# A nanobody against human obscurin-like protein 1

The surface this nanobody covers on human obscurin-like protein 1 is formed by a strand, the turn that follows it, neighbouring loops and a proline-rich tail. It mixes small hydrophobic side chains with glutamates and arginines.

Target sequence: GSSMKASSGDQGSPPCFLRRPRPVRVVSGAEAELKCVVLGEPPPVVVWEKGGQQLAASERLSFPADGAEHGLLLTAALPTDAGVYVCRARNAAGEAYAAAAVTVLEPPA

Starting nanobody: EVQLAESGGGLVEPGGSLRLSCAASGRTISDLSVGWGRQAPGKQRELVATISRRDRIFYVDSVKGRFTISRDNAKNTVYLQMNSLKPEDTAVYYCNAVIYLSDYSTTASWGQGTQVTVSS

Predicted structure:
Amino acid sequence: GSSMKASSGDQGSPPCFLRRPRPVRVVSGAEAELKCVVLGEPPPVVVWEKGGQQLAASERLSFPADGAEHGLLLTAALPTDAGVYVCRARNAAGEAYAAAAVTVLEPPA
Amino acid sequence: EVQLAESGGGLVEPGGSLRLSCAASGRTISDLSVGWGRQAPGKQRELVATISRRDRIFYVDSVKGRFTISRDNAKNTVYLQMNSLKPEDTAVYYCNAVIYLSDYSTTASWGQGTQVTVSS
Repeated sequence: GSSMKASSGDQGSPPCFLRRPRPVRVVSGAEAELKCVVLGEPPPVVVWEKGGQQLAASERLSFPADGAEHGLLLTAALPTDAGVYVCRARNAAGEAYAAAAVTVLEPPA
Repeated sequence: EVQLAESGGGLVEPGGSLRLSCAASGRTISDLSVGWGRQAPGKQRELVATISRRDRIFYVDSVKGRFTISRDNAKNTVYLQMNSLKPEDTAVYYCNAVIYLSDYSTTASWGQGTQVTVSS
């Protein structure tokens, strides 16, 4: 049978993705955006990673957020931006991950 | 669908200036990402400058401080002001507009190009 675990839920609830980011396929030069919705108590801190490294904002890269909605926005996608991006959410109760690919299509020859 | 027509190319001496224009028809450009690419002989087409649909501007490093992209939504036209031109800027310059098929998928429309030649 099942056993009842004593909950130590002293810190709220761990991060949970209500909406995971979806893969995007954009032409070079296009604006590209990955979005997720992350719930948790306390509200999680969200960062975006590529190749195991946390990404920093730049002229082309920003991280818009509105409440539980978090994003990664590329102003103009370059071929070198292609790859798998990981959204990492963390609070005192735990952490969660979600990944999505960005594909950048080359311009015509 | 959008049609793009570039103009303003020509022959110019090093250090000179040119202003490229790209007239768009078929769709308004205010809701699109628009920009300029270029292709030198024997090289791949490269991005030069863009204005996103959120009015964010990007320049490749090789043109920063020398080129200025702008758009006039009332005239449905995109411009590239090119100052301090170098021989390395010699290329066919193409205007582009990004068509958003969905939030997750795009395609592009490109003009036929205008030649810019920088030589003494």

Numbering runs sequentially along each chain, with no antibody scheme applied. All structures and binding changes here are computed predictions, not observations.

At the start, the binder's CDR3 lies along the target's R22 to V27, its CDR2 reaches E31, E33 and the loops around R60 and A76, and its framework meets the tail at P107 and P108. Each round is compared with the parent sequence, the best design up to that point.

## Round 1: R56→K

R56, in CDR2, only grazes the target's S58, E59, S62, L73 and T75. With lysine there, the design is predicted to bind better, and it becomes the parent sequence. K56 settles against the target's T75, while the binder's R53 now also leans on E31. Lysine keeps the positive charge, and its smaller tip may fit more easily.

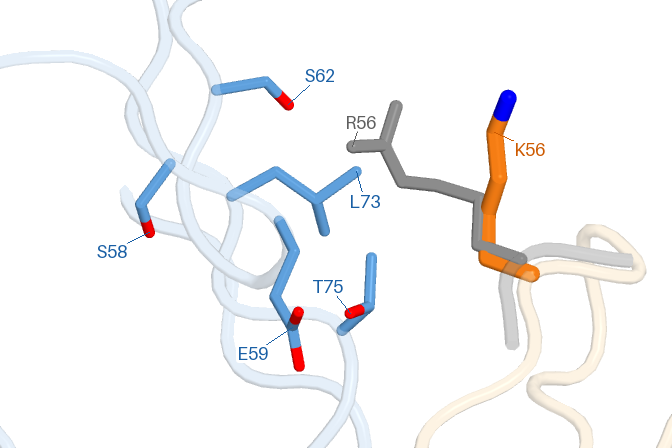
R56→K, with the old side chain in gray, the new one in orange and the target's S58, E59, S62, L73 and T75 in blue. These views use one predicted model apiece and draw its polar contacts as dashes; only those that persist from model to model count as bonds in the text.

## Round 2: T106→W

T106, in CDR3, pairs backbone to backbone with the target's R25, rests against V26 and hydrogen-bonds to the backbone of V27. The tryptophan variant ranks far lower. It cannot be placed reliably on the target, probably because an indole is too bulky where the two backbones run so close.

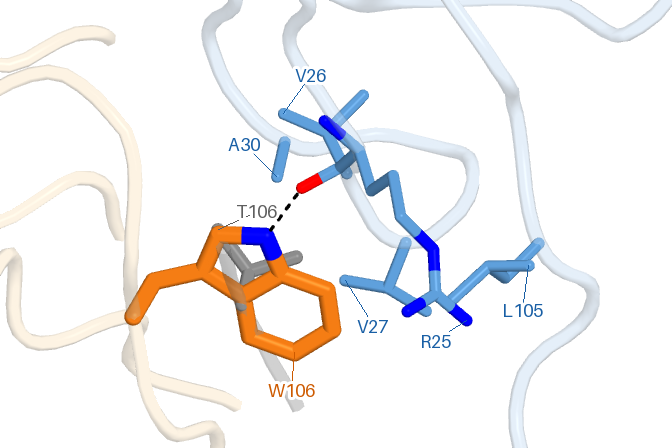
T106→W beside the target's R25, V26, V27, A30 and L105.

## Round 3: Y104→K + T106→I

Both CDR3 residues make backbone hydrogen bonds with the target's R25; Y104 also covers R22 and V24, and T106 contacts V26 and V27. Predicted binding is far worse, and no dependable complex emerges. Lysine would bring a positive charge near the target's arginines, and isoleucine has no hydroxyl to offer V27. Either could be responsible.

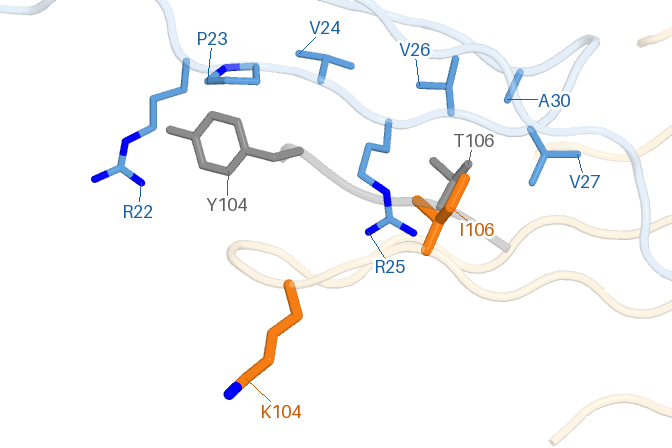
Y104→K + T106→I along the target's R22 to V27 and A30.

## Round 4: T106→S + A108→S

T106 lies along the target's R25, V26 and V27, and A108, further along CDR3, sits against V27. This pair ranks far higher, and both serines enter the parent sequence.

S106 keeps the hydrogen bonds to R25 and V27 but gives up the contact with V26. S108 still meets V27, and the binder's Y100 gains contact with A30. Shedding threonine's methyl group may let the loop seat more comfortably, though the two replacements cannot be credited separately.

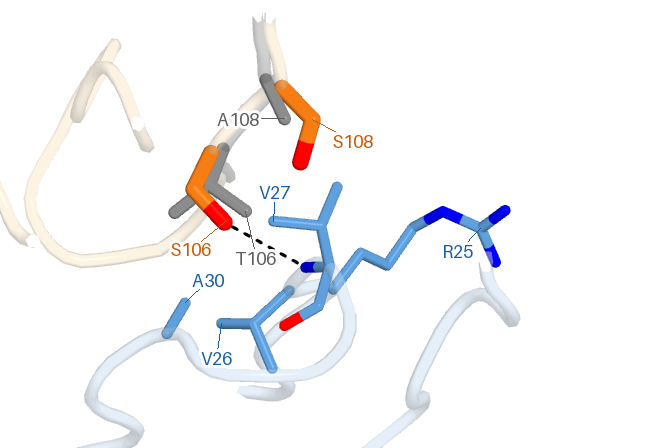
T106→S + A108→S next to the target's R25, V26, V27 and A30.

## Round 5: F58→Y + T107→Y

In the parent sequence, F58 of CDR2 lies against the target's R60, A76 and L78, while T107 of CDR3 just brushes V27. The double replacement is predicted to bind far worse.

Y58 keeps R60 and A76 but loses L78, and Y107 gains nothing. The binder's S105 picks up contact with R25 as S108 slips off V27. That suggests a shifted CDR3, although the added hydroxyl at 58 could also be costly.

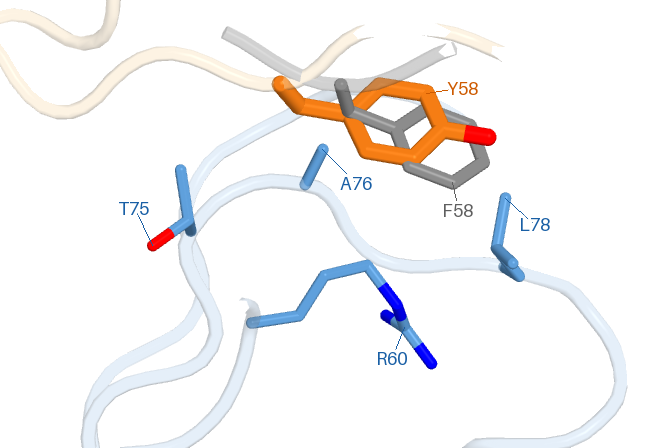
F58→Y with the target's R60, T75, A76 and L78.

## Round 6: F58→L

Here the only change is to F58, the ring against the target's R60, A76 and L78. Leucine ranks lower. It keeps R60 but trades A76 and L78 for the more polar E59 and T75. Phenylalanine's shape seems to suit this hydrophobic patch better.

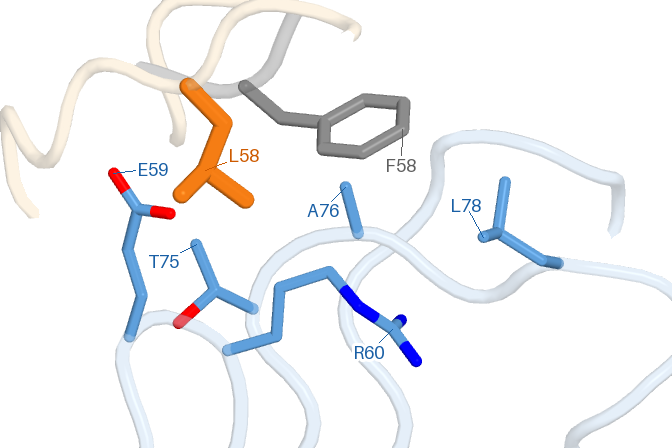
F58→L among the target's E59, R60, T75, A76 and L78.

## Round 7: R54→N + S105→D

R54, in CDR2, forms salt bridges with the target's E31 and E33 and lies against E31 and L73. S105, in CDR3, only skims R25. The variant is predicted to bind worse.

N54 is left with a hydrogen bond to E31, while D105 makes a new salt bridge with R25. That gain apparently fails to repay the loss of a long, positive side chain between the glutamates.

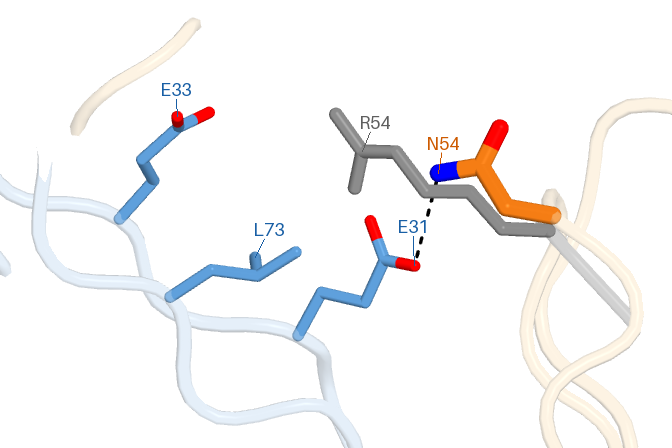
R54→N facing the target's E31, E33 and L73.

## Round 8: Y100→I + S105→E

Y100, in CDR3, covers the target's A30 and E31 and hydrogen-bonds to the E31 backbone; S105 is at the fringe of R25. Together, the replacements rank far lower.

I100 holds no lasting contact, E105 forms no salt bridge, and the binder's R54 stops leaning on E31. The missing tyrosine is the likelier cause, since isoleucine has neither its reach nor its hydroxyl.

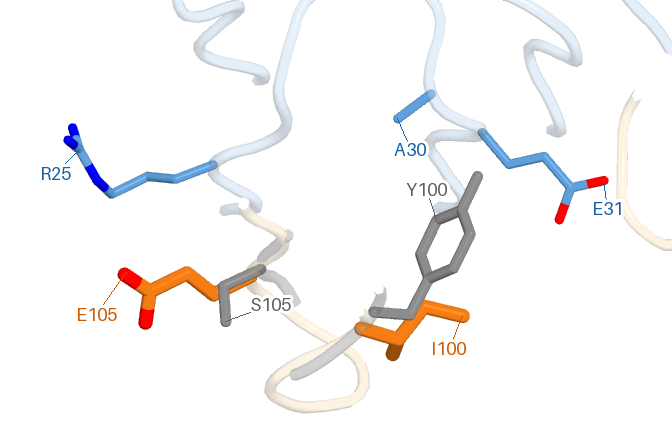
Y100→I + S105→E near the target's R25, A30 and E31.

## Round 9: Y100→V

This time Y100, with its hold on the target's A30 and E31, is replaced alone. Valine is predicted to bind far worse, and the nanobody's position becomes uncertain. The loss belongs to this one site, where a short aliphatic side chain presumably cannot span the gap to the target.

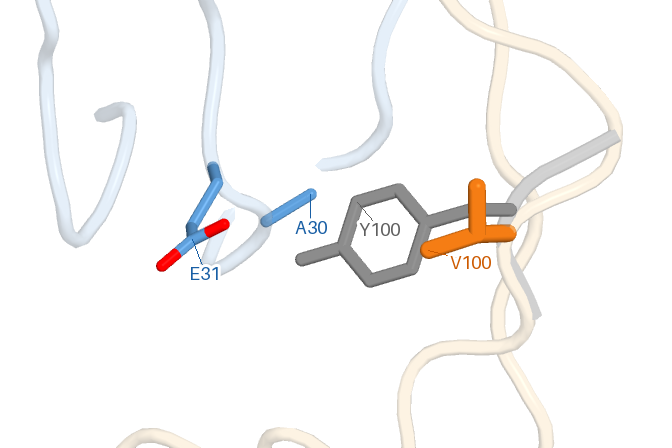
Y100→V opposite the target's A30 and E31.

## Round 10: T107→Y + S108→A

T107 is marginally in contact with the target's V27, and S108 sits firmly against it. The result ranks far lower. Both new residues merely graze V27.

As in round 5, tyrosine at 107 comes with a loosened contact at 108, so the ring may disturb the loop. The return to alanine may also undo part of round 4's gain.

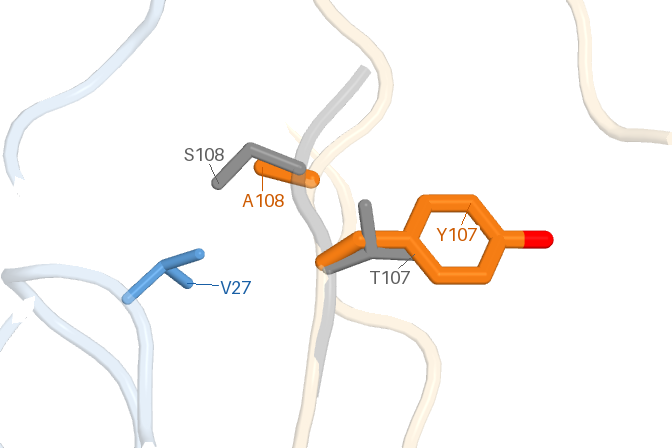
T107→Y + S108→A beside the target's V27.

## Round 11: S33→Y + R53→W

S33, in CDR1, lightly brushes the target's G29 and E31. R53, in CDR2, lies against E31 and forms a salt bridge with it. With aromatics at both sites, predicted binding is far worse and no reliable arrangement is found. The pair removes a favorable charge and may also crowd the target's turn.

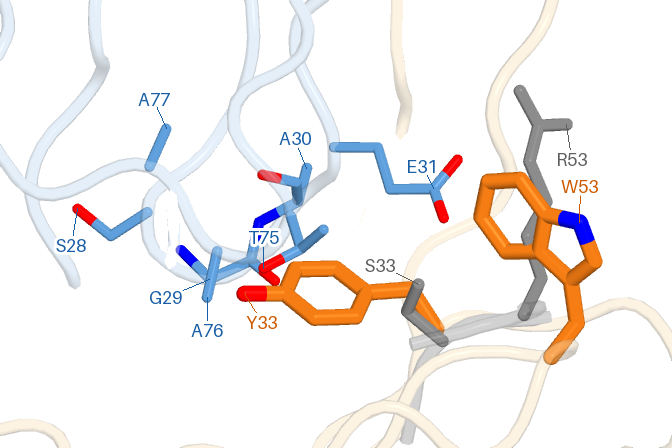
S33→Y + R53→W laid onto the parent's pose, with the target's S28 to E31 and T75 to A77.

## Round 12: S52→A + Y104→S

S52, in CDR2, touches and hydrogen-bonds to the target's E31. Y104 covers R22 and V24 and pairs with the R25 backbone. This design ranks far lower.

A52 contacts T75 instead of E31, and S104 retains only V24. The binder's R54 also loses its E33 salt bridge and its close fit against E31 and L73. Both loops appear to loosen, and neither replacement can be singled out.

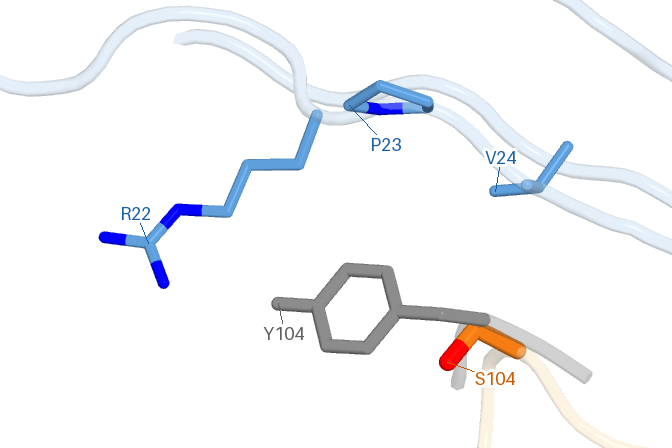
Y104→S next to the target's R22, P23 and V24.

## Round 13: R54→L + S106→G

R54 bridges the target's E31 and E33 and rests on L73, while S106 hydrogen-bonds to the backbone at R25 and V27. The variant is predicted to bind far worse, with no trustworthy placement. Leucine cannot form salt bridges, and glycine drops the hydroxyl and may leave CDR3 too flexible.

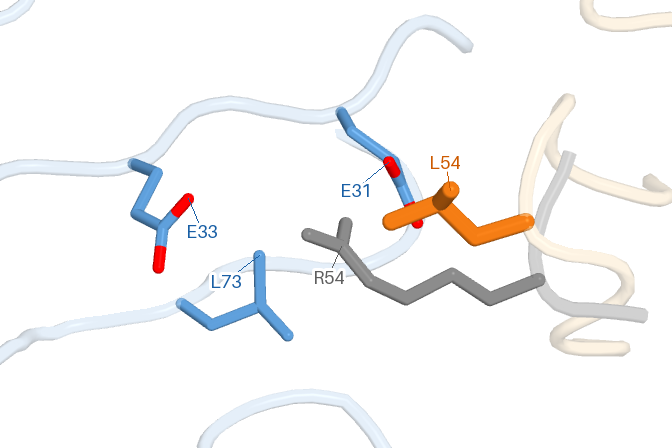
R54→L with the target's E31, E33 and L73.

## Round 14: Y100→V + T107→L

Y100 holds the target's A30 and E31, and T107 is at the edge of V27. Once again the design ranks far lower, and how it sits is unresolved. Y100→V does this by itself in round 9, so leucine at 107 offers no evident rescue, but its own effect is hidden.

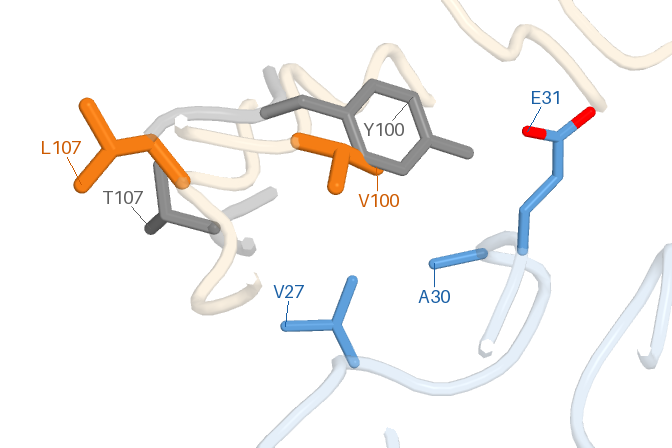
Y100→V + T107→L laid onto the parent's pose, with the target's V27, A30 and E31.

## Round 15: V98→I + S105→Q

V98, at the base of CDR3, rests against the target's V27 and A30, while S105 makes only glancing contact with R25. This combination is predicted to bind better and becomes the parent sequence.

I98 keeps V27 and A30 and also reaches G29, whereas Q105 stays as peripheral as the serine. Isoleucine's extra carbon plausibly fills space along the turn, though it is not tested alone.

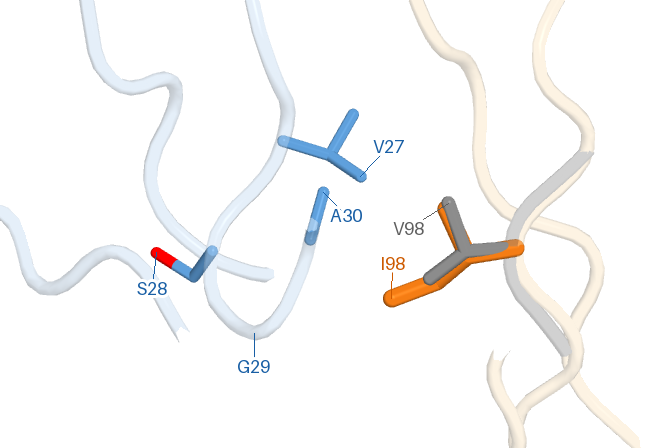
V98→I against the target's V27, S28, G29 and A30.

## Round 16: T50→H + S106→Q

T50, in CDR2, now only skirts the target's G29 and A76, and S106 bonds to the backbone at R25 and V27. The pair ranks far lower and yields no convincing complex. Both replacements add bulk close to the target, so crowding at either site is a reasonable guess.

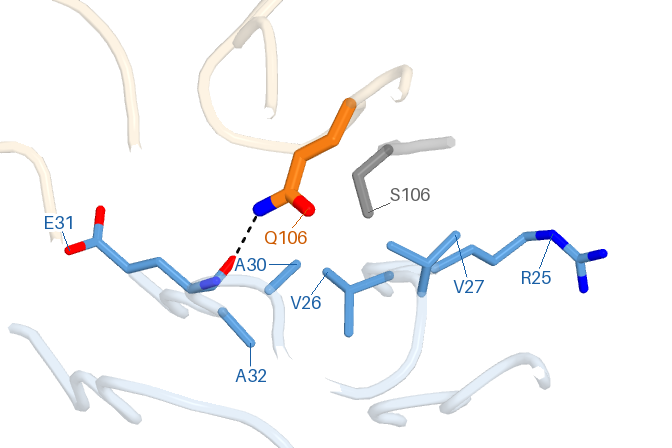
S106→Q beside the target's R25 to V27 and A30 to A32.

## Round 17: Y100→S + S106→N

Y100 lies over the target's A30 and E31, and S106 runs alongside R25 and V27. Binding is predicted to be far worse.

N106 preserves the hydrogen bonds and touches V26, but S100 has no stable contact. The binder's R53 and R54 no longer lie against E31, R54 leaves L73, and T50 moves onto G29. Losing the tyrosine is the more likely explanation, in line with round 9.

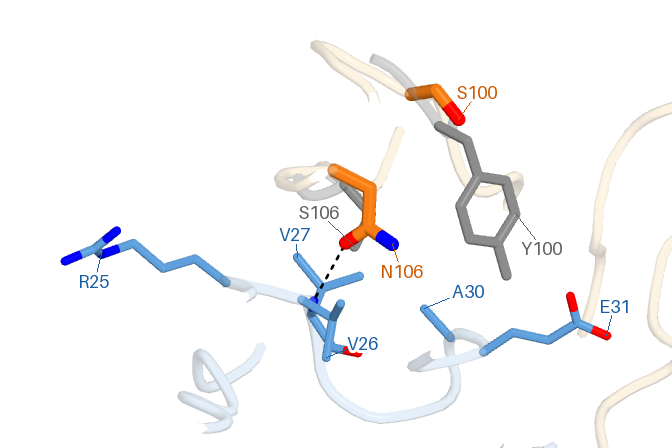
Y100→S + S106→N with the target's R25, V26, V27, A30 and E31.

## Round 18: S52→G + F58→D

S52 hydrogen-bonds to the target's E31, and F58 covers R60, A76 and L78. The replacements send the design far lower in the ranking.

G52 hardly reaches E31, and D58 keeps A76 and bonds to T75 but loses R60 and L78. New backbone-mediated hydrogen bonds join the binder's R53 to E31 and K56 to E59. Meanwhile R53 stops leaning on E31, and framework residues R45 and W110 lose the target's P107 and P108, respectively. The whole nanobody seems to shift, and the new polar contacts do not compensate.

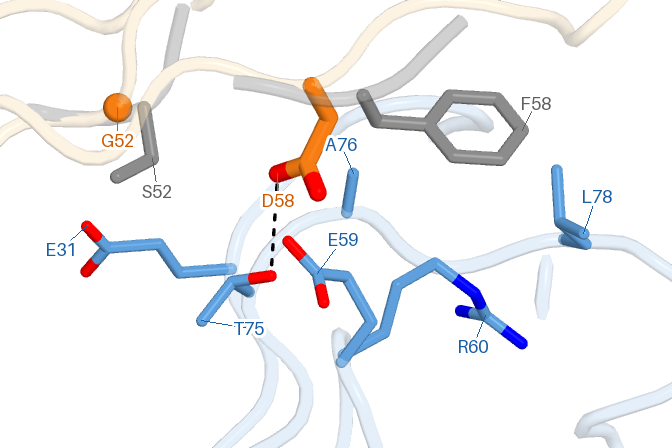
S52→G + F58→D among the target's E31, E59, R60, T75, A76 and L78.

## Round 19: D103→F + Y104→W

D103, in CDR3, grazes the target's V24 and E33, while Y104 covers R22 and V24 and pairs with R25. The variant is predicted to bind far worse. Yet W104 keeps the tyrosine's contacts, and F103 gains contact with the target's E33 and K35. The contacts do not explain this result.

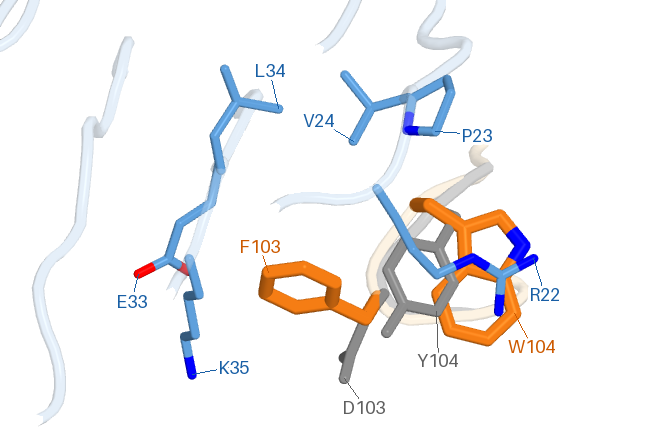
D103→F + Y104→W near the target's R22 to V24 and E33 to K35.

## The best design: R56→K + V98→I + S105→Q + T106→S + A108→S

The best design is the one from round 15, which also carries the replacements of rounds 1 and 4. It ranks far higher than the starting nanobody, and its interface is modelled with confidence.

Final nanobody: EVQLAESGGGLVEPGGSLRLSCAASGRTISDLSVGWGRQAPGKQRELVATISRRDKIFYVDSVKGRFTISRDNAKNTVYLQMNSLKPEDTAVYYCNAIIYLSDYQSTSSWGQGTQVTVSS

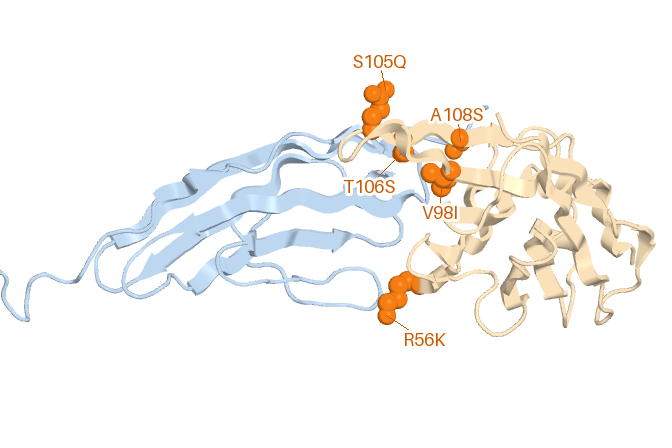
The whole final complex, with the target in pale blue, the binder in pale orange and the side chains that differ from the start as orange spheres.

## What this target wants from a binder

Along the target's R22 to V27, the predictions favor a closely fitted CDR3, with Y104 over R22 and V24 and the backbone at 104 and 106 paired with R25. Small serines at 106 and 108 do best as a pair. Tryptophan at 106 is the clearest thing to avoid, and every design with a larger residue at 107 ranks far lower, though always with another replacement present.

At the target's G29 to E33, they favor a hydrophobic isoleucine at 98 and a tyrosine at 100, which no smaller residue tried can match. The glutamates here are best met by the hydroxyl of S52 and the positive charges of R53 and R54, although the evidence comes from paired replacements.

On the adjoining loops, the favored residues are lysine at 56 against the target's T75 and phenylalanine at 58 across R60, A76 and L78. The framework completes the interface, with L47 on the target's G29, K64 paired with E59, and R45 and W110 on the tail prolines, none of them varied here. Overall, the predictions reward modest adjustments that preserve these contacts and disfavor adding large aromatics or trading existing anchors for new polar bonds.